The target is a MerR family transcriptional regulator from Limosilactobacillus, possibly just one domain of it, and the binder is a 72-residue minibinder.

Target sequence: MLTSGQLAQRCHTSIRTVQYYDQKGLLHAKRSHSNRREYDKKDLLRLQQILTYRKLGFKLNDIQKLMDHDQSAQILSSLIDKQIRYKNNFTKSNHSLKG

Starting binder: SSRLEKIARILNLAFKELSERAEERGEDVLSEDEIEVLTRLAKLFKENADKYSPEEGVRIVQDMIEDAFGDQ

Co-folded model of the target and the binder:
């Protein structure tokens, strides 16, 4: 488990930024037995995702909406991944053999 | 659906794929090079939001990741 400071350090951002995204609901801190905010490995990746989308020009409200669809995106990603498995077998047979 | 929503779905997919690869390596964050791939994907789909089917979008994500990181 990571503190807000450790999360910020790992993602090269500020503690203020981490706290801001938590207040906005983009990060979801867990609570320790001492009622302190804690973050796990998924929160590191989530913060990276937020920072990347901000760098790409997405507005914070848009990022929030898009990340709220994450569970639906997981289901869609799984279905598409199964389709890629069928197509990847086809792609590996692509060979520049001359007739 | 909106252009922004289509781009975000592709980026969410790419981020999830890279995150799974990082997890398999025991890593907690994506590298700068992996973030760069996300940036290139965003530019590509910003310019071509409605050009690709979902299957084509997924293939582009997979091909770009494989091309950049193969058997890393």
């Amino acid at each position: 488990m990571l503190t807000s400071g450790q999360l910020a350090q790992r993602c090269h951002t500020s503690i203020r930024t981490v706290q801001y995204y938590d207040q906005k609901g983009l990060l979801h801190a867990k609570r320790s037995h001492s009622n302190r905010r804690e973050y796990d490995k998924k929160d590191l990746l989530r913060l990276q995702q937020i920072l990347t989308y901000r760098k790409l020009g997405f507005k914070l409200n848009d990022i929030q909406k898009l990340m709220d669809h994450d569970q639906s995106a997981q289901i869609l990603s799984s279905l598409i991944d199964k389709q890629i498995r069928y197509k990847n077998n086809f792609t590996k047979s692509n060979h520049s053999l001359k007739g | 659906s909106s252009r922004l929503e289509k781009i975000a779905r592709i980026l969410n997919l790419a981020f999830k794929e890279l995150s799974e690869r990082a997890e398999e390596r025991g890593e907690d964050v994506l590298s700068e090079d992996e973030i760069e791939v996300l940036t290139r994907l965003a530019k590509l789909f910003k310019e071509n939001a409605d050009k690709y089917s979902p299957e084509e979008g997924v293939r582009i994500v997979q091909d770009m990741i494989e091309d950049a990181f193969g058997d890393q």

The site on the target is mostly helical, mixing hydrophobic residues (Leu44, Leu45, Tyr53, Leu56, Leu66 and a loop's Phe58) with polar and charged ones (Arg10, Lys41, Gln48, Gln49, Lys55, Asp62). All structures and effects on binding described here are computed, not measured in a laboratory. Each step makes substitutions in the binder and is compared with the running best, initially the starting design.

The first step changes serine 19 to tyrosine and aspartate 28 to tryptophan. Ser19, in helix 1, touches the target's Leu45, while Asp28, in a loop, forms salt bridges with its Arg10 and Lys41 and rests against Leu44. Predicted affinity falls. Tyr19 keeps the Leu45 contact and Trp28 lies against the target's Leu2, Lys41 and Leu44, but the salt bridges vanish and the binder's Leu30 leaves Leu45. Lost charge pairing is a plausible cause, though either substitution could contribute.

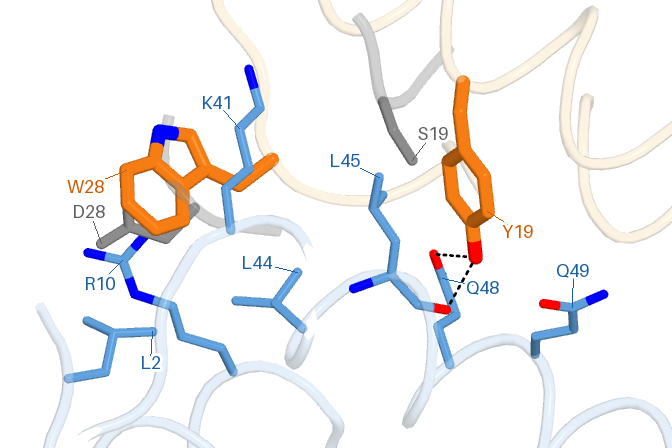
Serine 19 to tyrosine and aspartate 28 to tryptophan near the target's Arg10, Lys41 and Leu45, with old side chains gray, new ones orange and target residues blue. Each close-up shows one of several predicted models, with close polar atoms joined by dashes; a bond that most other predictions lack is treated as absent in the text.

Next comes valine 29 to asparagine, at a loop position nestled against the target's Leu44 and Gln48. Predicted affinity falls sharply. The model no longer places the binder with confidence, which suggests that this spot needs a nonpolar side chain.

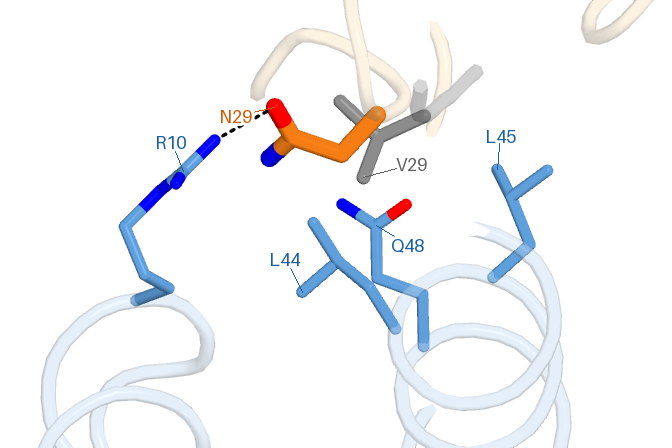
Valine 29 to asparagine, with the target's Leu44 and Gln48.

The third step pairs leucine 11 to isoleucine with aspartate 28 to leucine. Leu11 sits on the target's Tyr53 and Phe58, and Asp28 holds its salt bridges. The pair comes out behind in the prediction. With no reliable pose, the lost charge and the altered branching at position 11 both remain suspects.

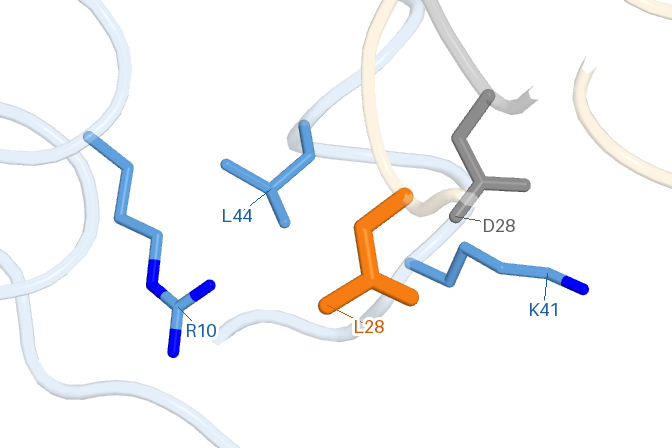
Aspartate 28 to leucine, with the target's Arg10, Lys41 and Leu44.

In helix 1, asparagine 12 to aspartate accompanies phenylalanine 15 to tryptophan. Asn12 hydrogen-bonds to the target's Gln49 and Tyr53, and Phe15 covers its Leu45, Gln48 and Gln49. Together they are predicted to diminish binding. Trp15 trades Leu45 for the target's Thr52 and hydrogen-bonds to Gln49, while Asp12 only grazes Tyr53. Losing the hydrogen bonds at position 12 may be the cost.

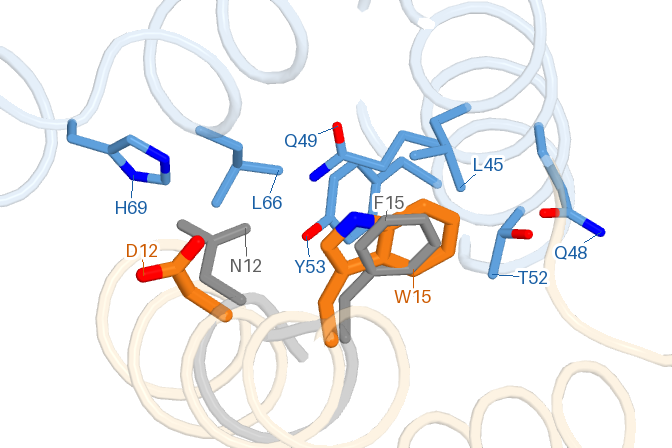
Asparagine 12 to aspartate and phenylalanine 15 to tryptophan near the target's Gln49, Thr52 and Tyr53, with the old binder overlaid on the new pose.

Leucine 13 to tyrosine alters a residue that just brushes the target's Ser77. Predicted affinity holds steady. The pose shifts and the ring finds the target's Leu76, apparently too peripheral a contact to matter, so Leu13 stays.

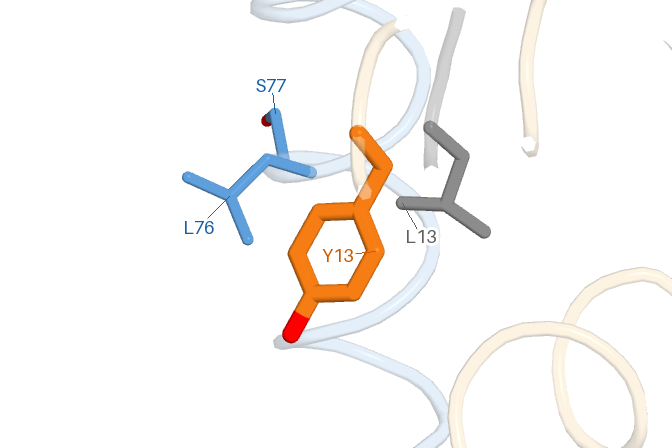
Leucine 13 to tyrosine, with the target's Leu76 and Ser77.

In helix 2, leucine 38 to arginine replaces a side chain that skims the target's Thr52 and Leu56. It finishes behind in the prediction. Arg38 hydrogen-bonds to the target's Thr52 and Gln48 backbone, and some contacts appear elsewhere, but the binder's Leu11 leaves the target's Phe58 and its Ala42 leaves Leu56. The new polar contacts probably fail to repay that lost packing.

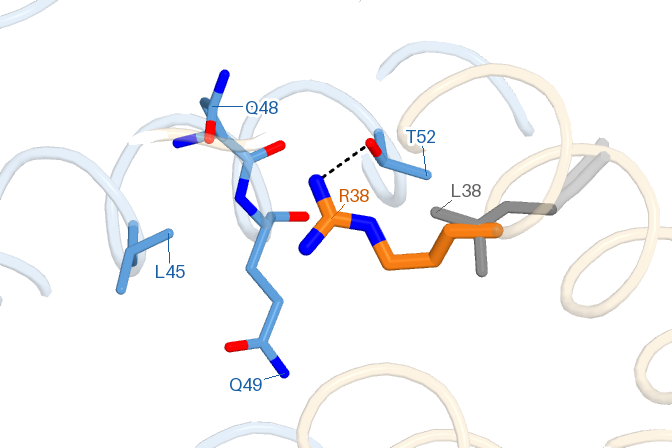
Leucine 38 to arginine, with the target's Gln48, Gln49 and Thr52.

Lysine 16 to proline changes a helix 1 residue that scarcely reaches the target's Ser77. The prediction puts it far behind, with no trustworthy pose. Proline lacks the backbone hydrogen a helix needs, so it likely distorts the segment carrying the binder's Asn12 and Phe15.

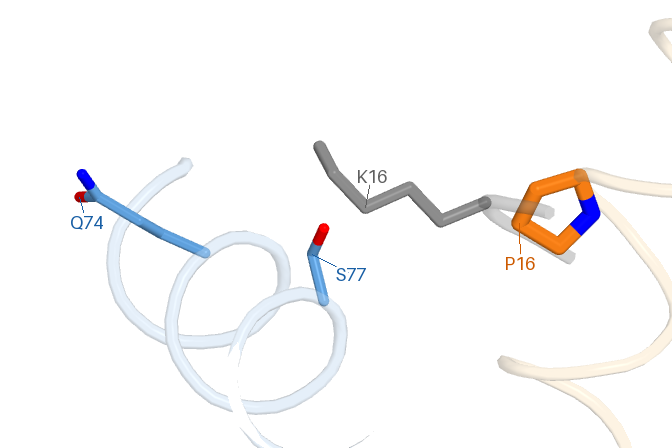
Lysine 16 to proline, with the target's Gln74 and Ser77.

Aspartate 28 to asparagine swaps the partner of the target's Arg10 and Lys41 for a neutral residue of similar shape. Predicted affinity drops. Asn28 merely touches Lys41, and in the shifted pose the binder's Ile7 loses the target's Phe58. Since all three replacements tried here remove the negative charge, that charge appears to matter.

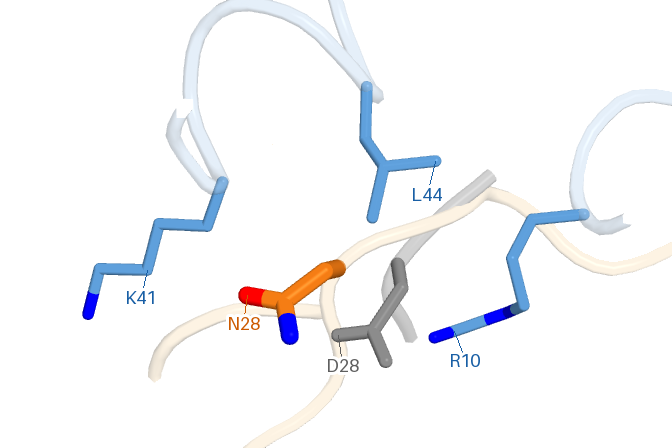
Aspartate 28 to asparagine, with the target's Arg10, Lys41 and Leu44.

Leucine 13 to threonine revisits the light contact with the target's Ser77. This is predicted to diminish binding. The pose moves and Thr13 has no lasting partner. Contacts explain little here, but threonine suits a helix less well than leucine or tyrosine.

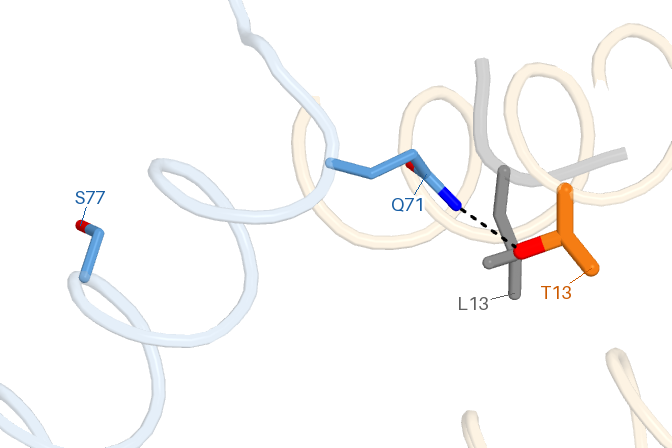
Leucine 13 to threonine, with the target's Gln71 and Ser77.

Phenylalanine 15 to tryptophan now appears alone, at the position covering the target's Leu45, Gln48 and Gln49. Predicted affinity rises, and this becomes the running best. Trp15 retains those contacts and adds the target's Thr52, so the larger ring probably fills the surface better. This also implicates Asp12 in the earlier paired loss.

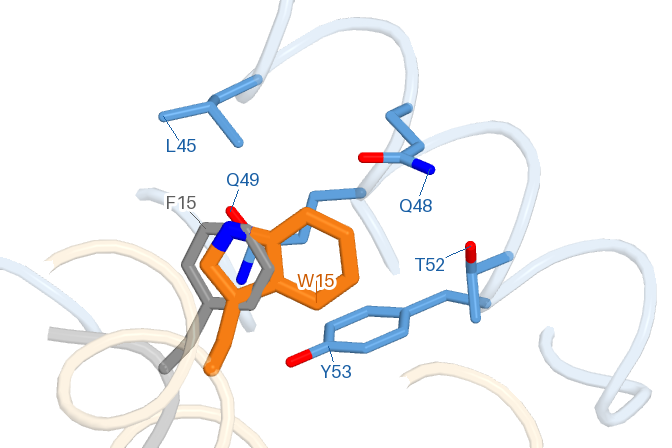
Phenylalanine 15 to tryptophan, with the target's Leu45, Gln48, Gln49 and Thr52.

Arginine 9 to glutamate is then combined with valine 29 to asparagine. Arg9 lightly touches the target's His69, and Val29 leans on its Leu44 and Gln48. Predicted affinity falls steeply, and the pose becomes uncertain. Asn29 did the same alone, so little can be learned about Glu9.

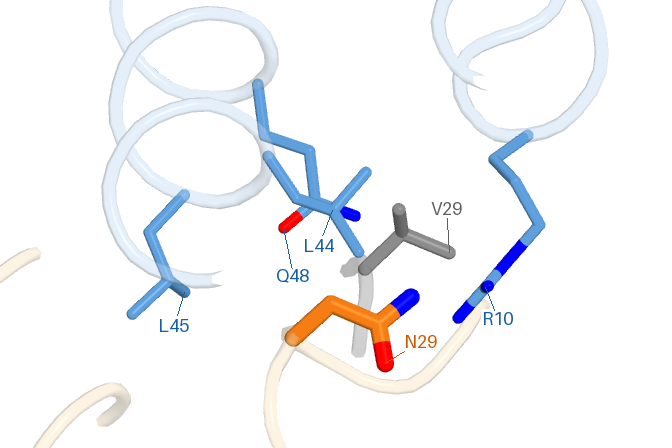
Valine 29 to asparagine, with the target's Arg10, Leu44 and Gln48.

The next step changes alanine 8 to leucine and threonine 39 to glutamate. Ala8 meets the target's Leu66, and Thr39 its Leu56. The pair is predicted to boost binding, and both are carried forward. Leu8 spreads across the target's Tyr53, Phe58, Asp62 and Leu66, while Glu39 keeps Leu56 and forms a salt bridge with its Lys55. As the pose shifts, the binder's Asn12 gains Leu66 and Trp15 gives up Thr52. Fuller hydrophobic packing and the new charge pair could each be responsible.

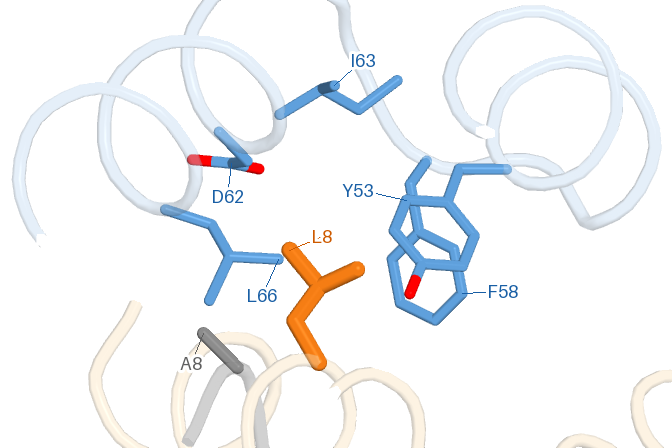
Alanine 8 to leucine, with the target's Tyr53, Phe58, Asp62, Ile63 and Leu66.

At the start of helix 1, leucine 4 to glutamate joins glutamate 5 to phenylalanine. Leu4 contacts the target's Phe58, whereas Glu5 has no consistent partner. This design comes out ahead in the prediction and becomes the running best. In the adjusted pose, Glu4 hardly meets the target, but Phe5 lies across its Asp62, Lys65 and Leu66. The ring may bury more surface than Leu4 did, although neither substitution is tested alone.

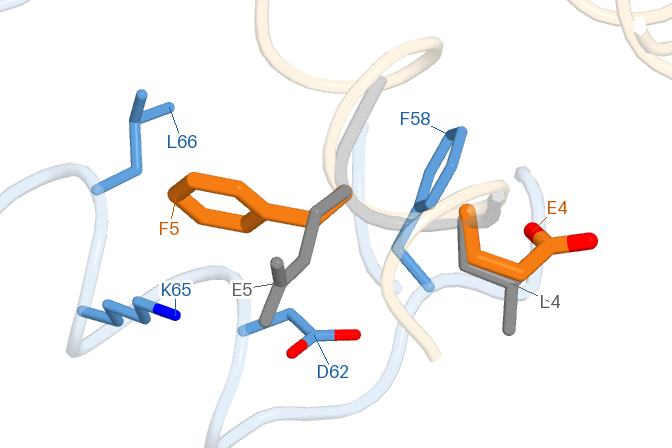
Leucine 4 to glutamate and glutamate 5 to phenylalanine near the target's Phe58, Asp62, Lys65 and Leu66, with the old binder overlaid on the new pose.

Asparagine 12 to aspartate returns with lysine 46 to arginine. Asn12 bonds to the target's Gln49 and Tyr53 and touches Leu66, while Lys46 hydrogen-bonds to its Leu56 backbone and touches Phe58. Predicted affinity is essentially unchanged, and neither is kept. Both new residues preserve those contacts, although Asp12 sits near the target's like-charged Asp70. The remodelled helix 1 may now hold aspartate where it can keep its hydrogen bonds.

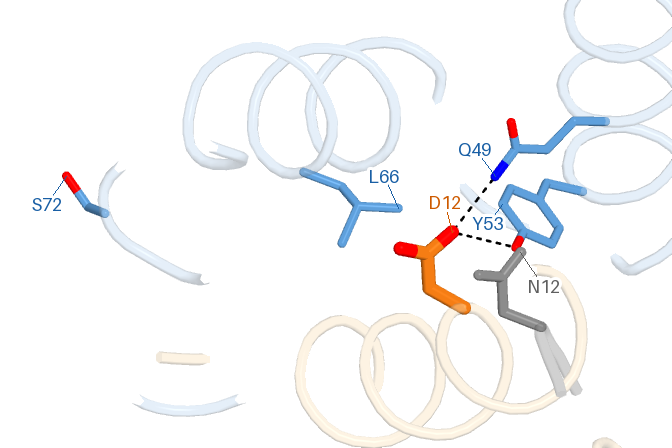
Asparagine 12 to aspartate, with the target's Gln49, Tyr53 and Leu66.

Another step couples asparagine 12 to aspartate with valine 29 to leucine. Asn12 has the same partners, and Val29 still rests on the target's Leu44 and Gln48. The prediction is about level, so the running best stands. Despite a shifted pose, Asp12 again keeps the hydrogen bonds, and Leu29 adds the target's Arg10 without evident benefit.

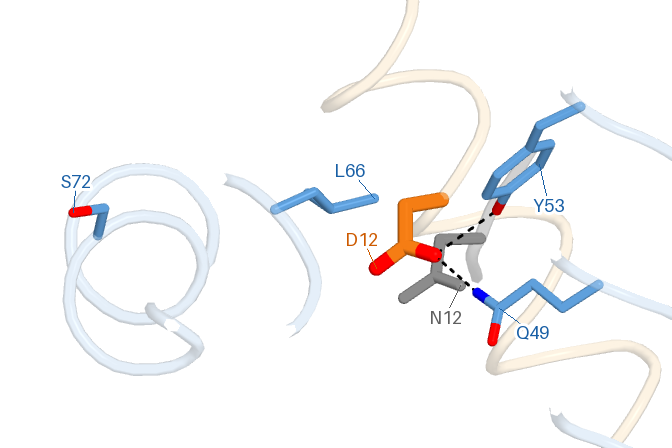
Asparagine 12 to aspartate, with the target's Gln49, Tyr53, Leu66 and Ser72.

Leucine 38 to isoleucine reshapes the side chain skimming the target's Thr52 and Leu56. Predicted binding barely moves, and Leu38 remains. The pose shifts, but Ile38 makes equally faint contacts, suggesting that either nonpolar residue serves.

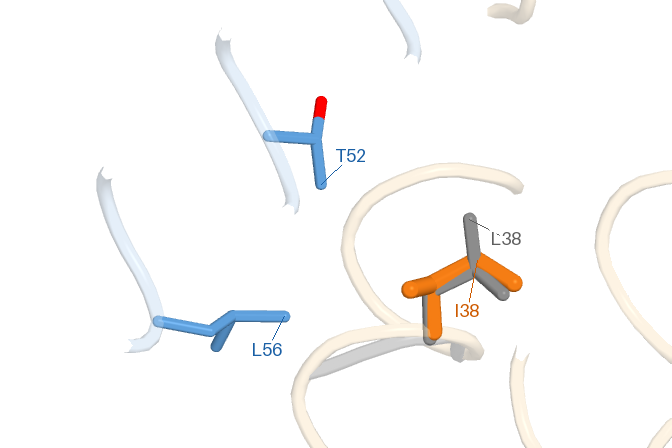
Leucine 38 to isoleucine near the target's Thr52 and Leu56, with the old binder overlaid on the new pose.

In helix 3, glycine 57 to asparagine comes with glutamine 62 to glutamate. Gly57 has no regular target contact, and Gln62 grazes the target's Tyr86 and Lys87. The pair makes little difference to predicted affinity and is dropped. Neither new residue engages the target steadily, which probably explains the indifference.

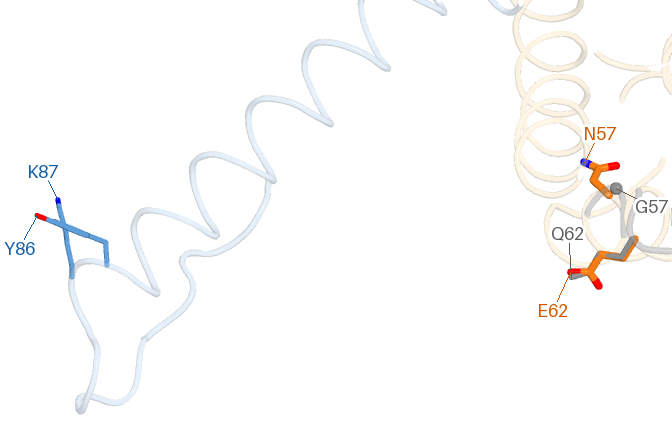
Glycine 57 to asparagine and glutamine 62 to glutamate, with the target's Tyr86 and Lys87.

Valine 29 to leucine is tried by itself against the target's Leu44 and Gln48. It ties in the prediction, and Val29 stays. Leu29 keeps both contacts, so nonpolar character seems more important here than exact size.

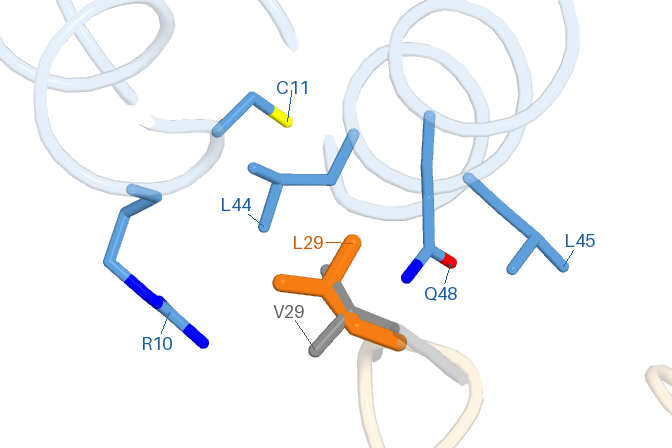
Valine 29 to leucine, with the target's Arg10, Leu44 and Gln48.

Isoleucine 7 to valine shortens a side chain resting on the target's Phe58. Predicted affinity stays about the same, and Ile7 is retained. Val7 still reaches the ring, so the missing carbon seems dispensable.

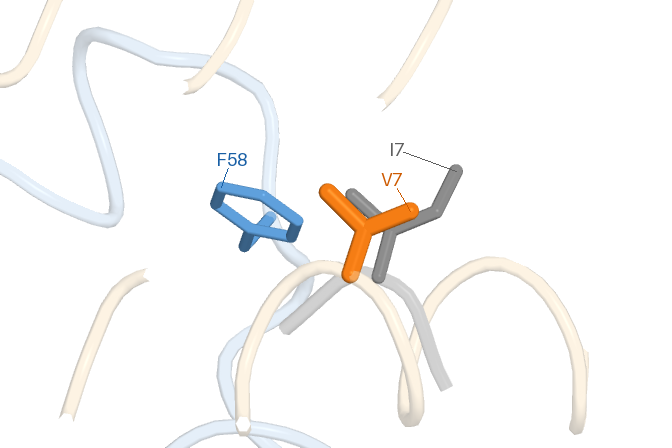
Isoleucine 7 to valine, with the target's Phe58.

The overall best design carries Glu4, Phe5, Leu8, Trp15 and Glu39. It comes out far ahead of the start in the prediction, with a confidently modelled interface.

Final binder: SSREFKILRILNLAWKELSERAEERGEDVLSEDEIEVLERLAKLFKENADKYSPEEGVRIVQDMIEDAFGDQ

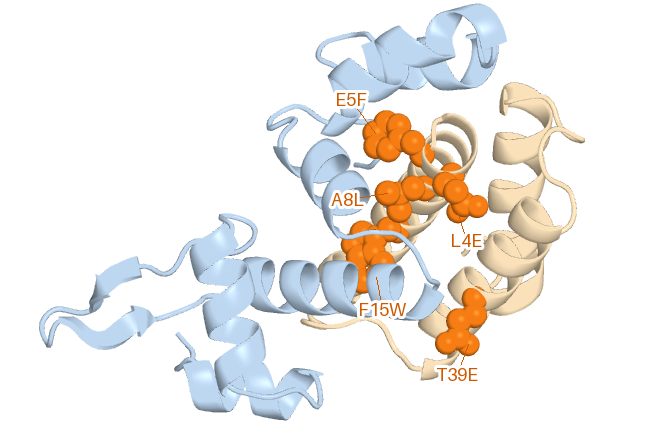
The final complex, with the target pale blue, the binder pale orange and side chains that differ from the start as orange spheres.

The predictions favor a binder whose first helix covers the target's hydrophobic surface generously. That means Trp15 over the target's Leu45, Gln48 and Gln49, and nonpolar residues at 7, 8 and 11 around its Phe58, with Leu8 and Phe5 reaching Leu66, though those two are each tested only in a pair. Position 12 should hydrogen-bond to the target's Gln49 and Tyr53, which asparagine does more dependably than aspartate.

In the binder's loop, the predictions favor a negative charge at 28 facing the target's Arg10, valine or leucine at 29 against its Leu44, and the original Leu30, whose backbone bonds to Gln48. In helix 2 they support glutamate at 39 beside the target's Lys55, again as part of a pair, and accept lysine or arginine at 46. They disfavor neutralizing position 28, asparagine at 29, arginine at 38, and residues that suit helix 1 poorly, such as threonine at 13 and especially proline at 16.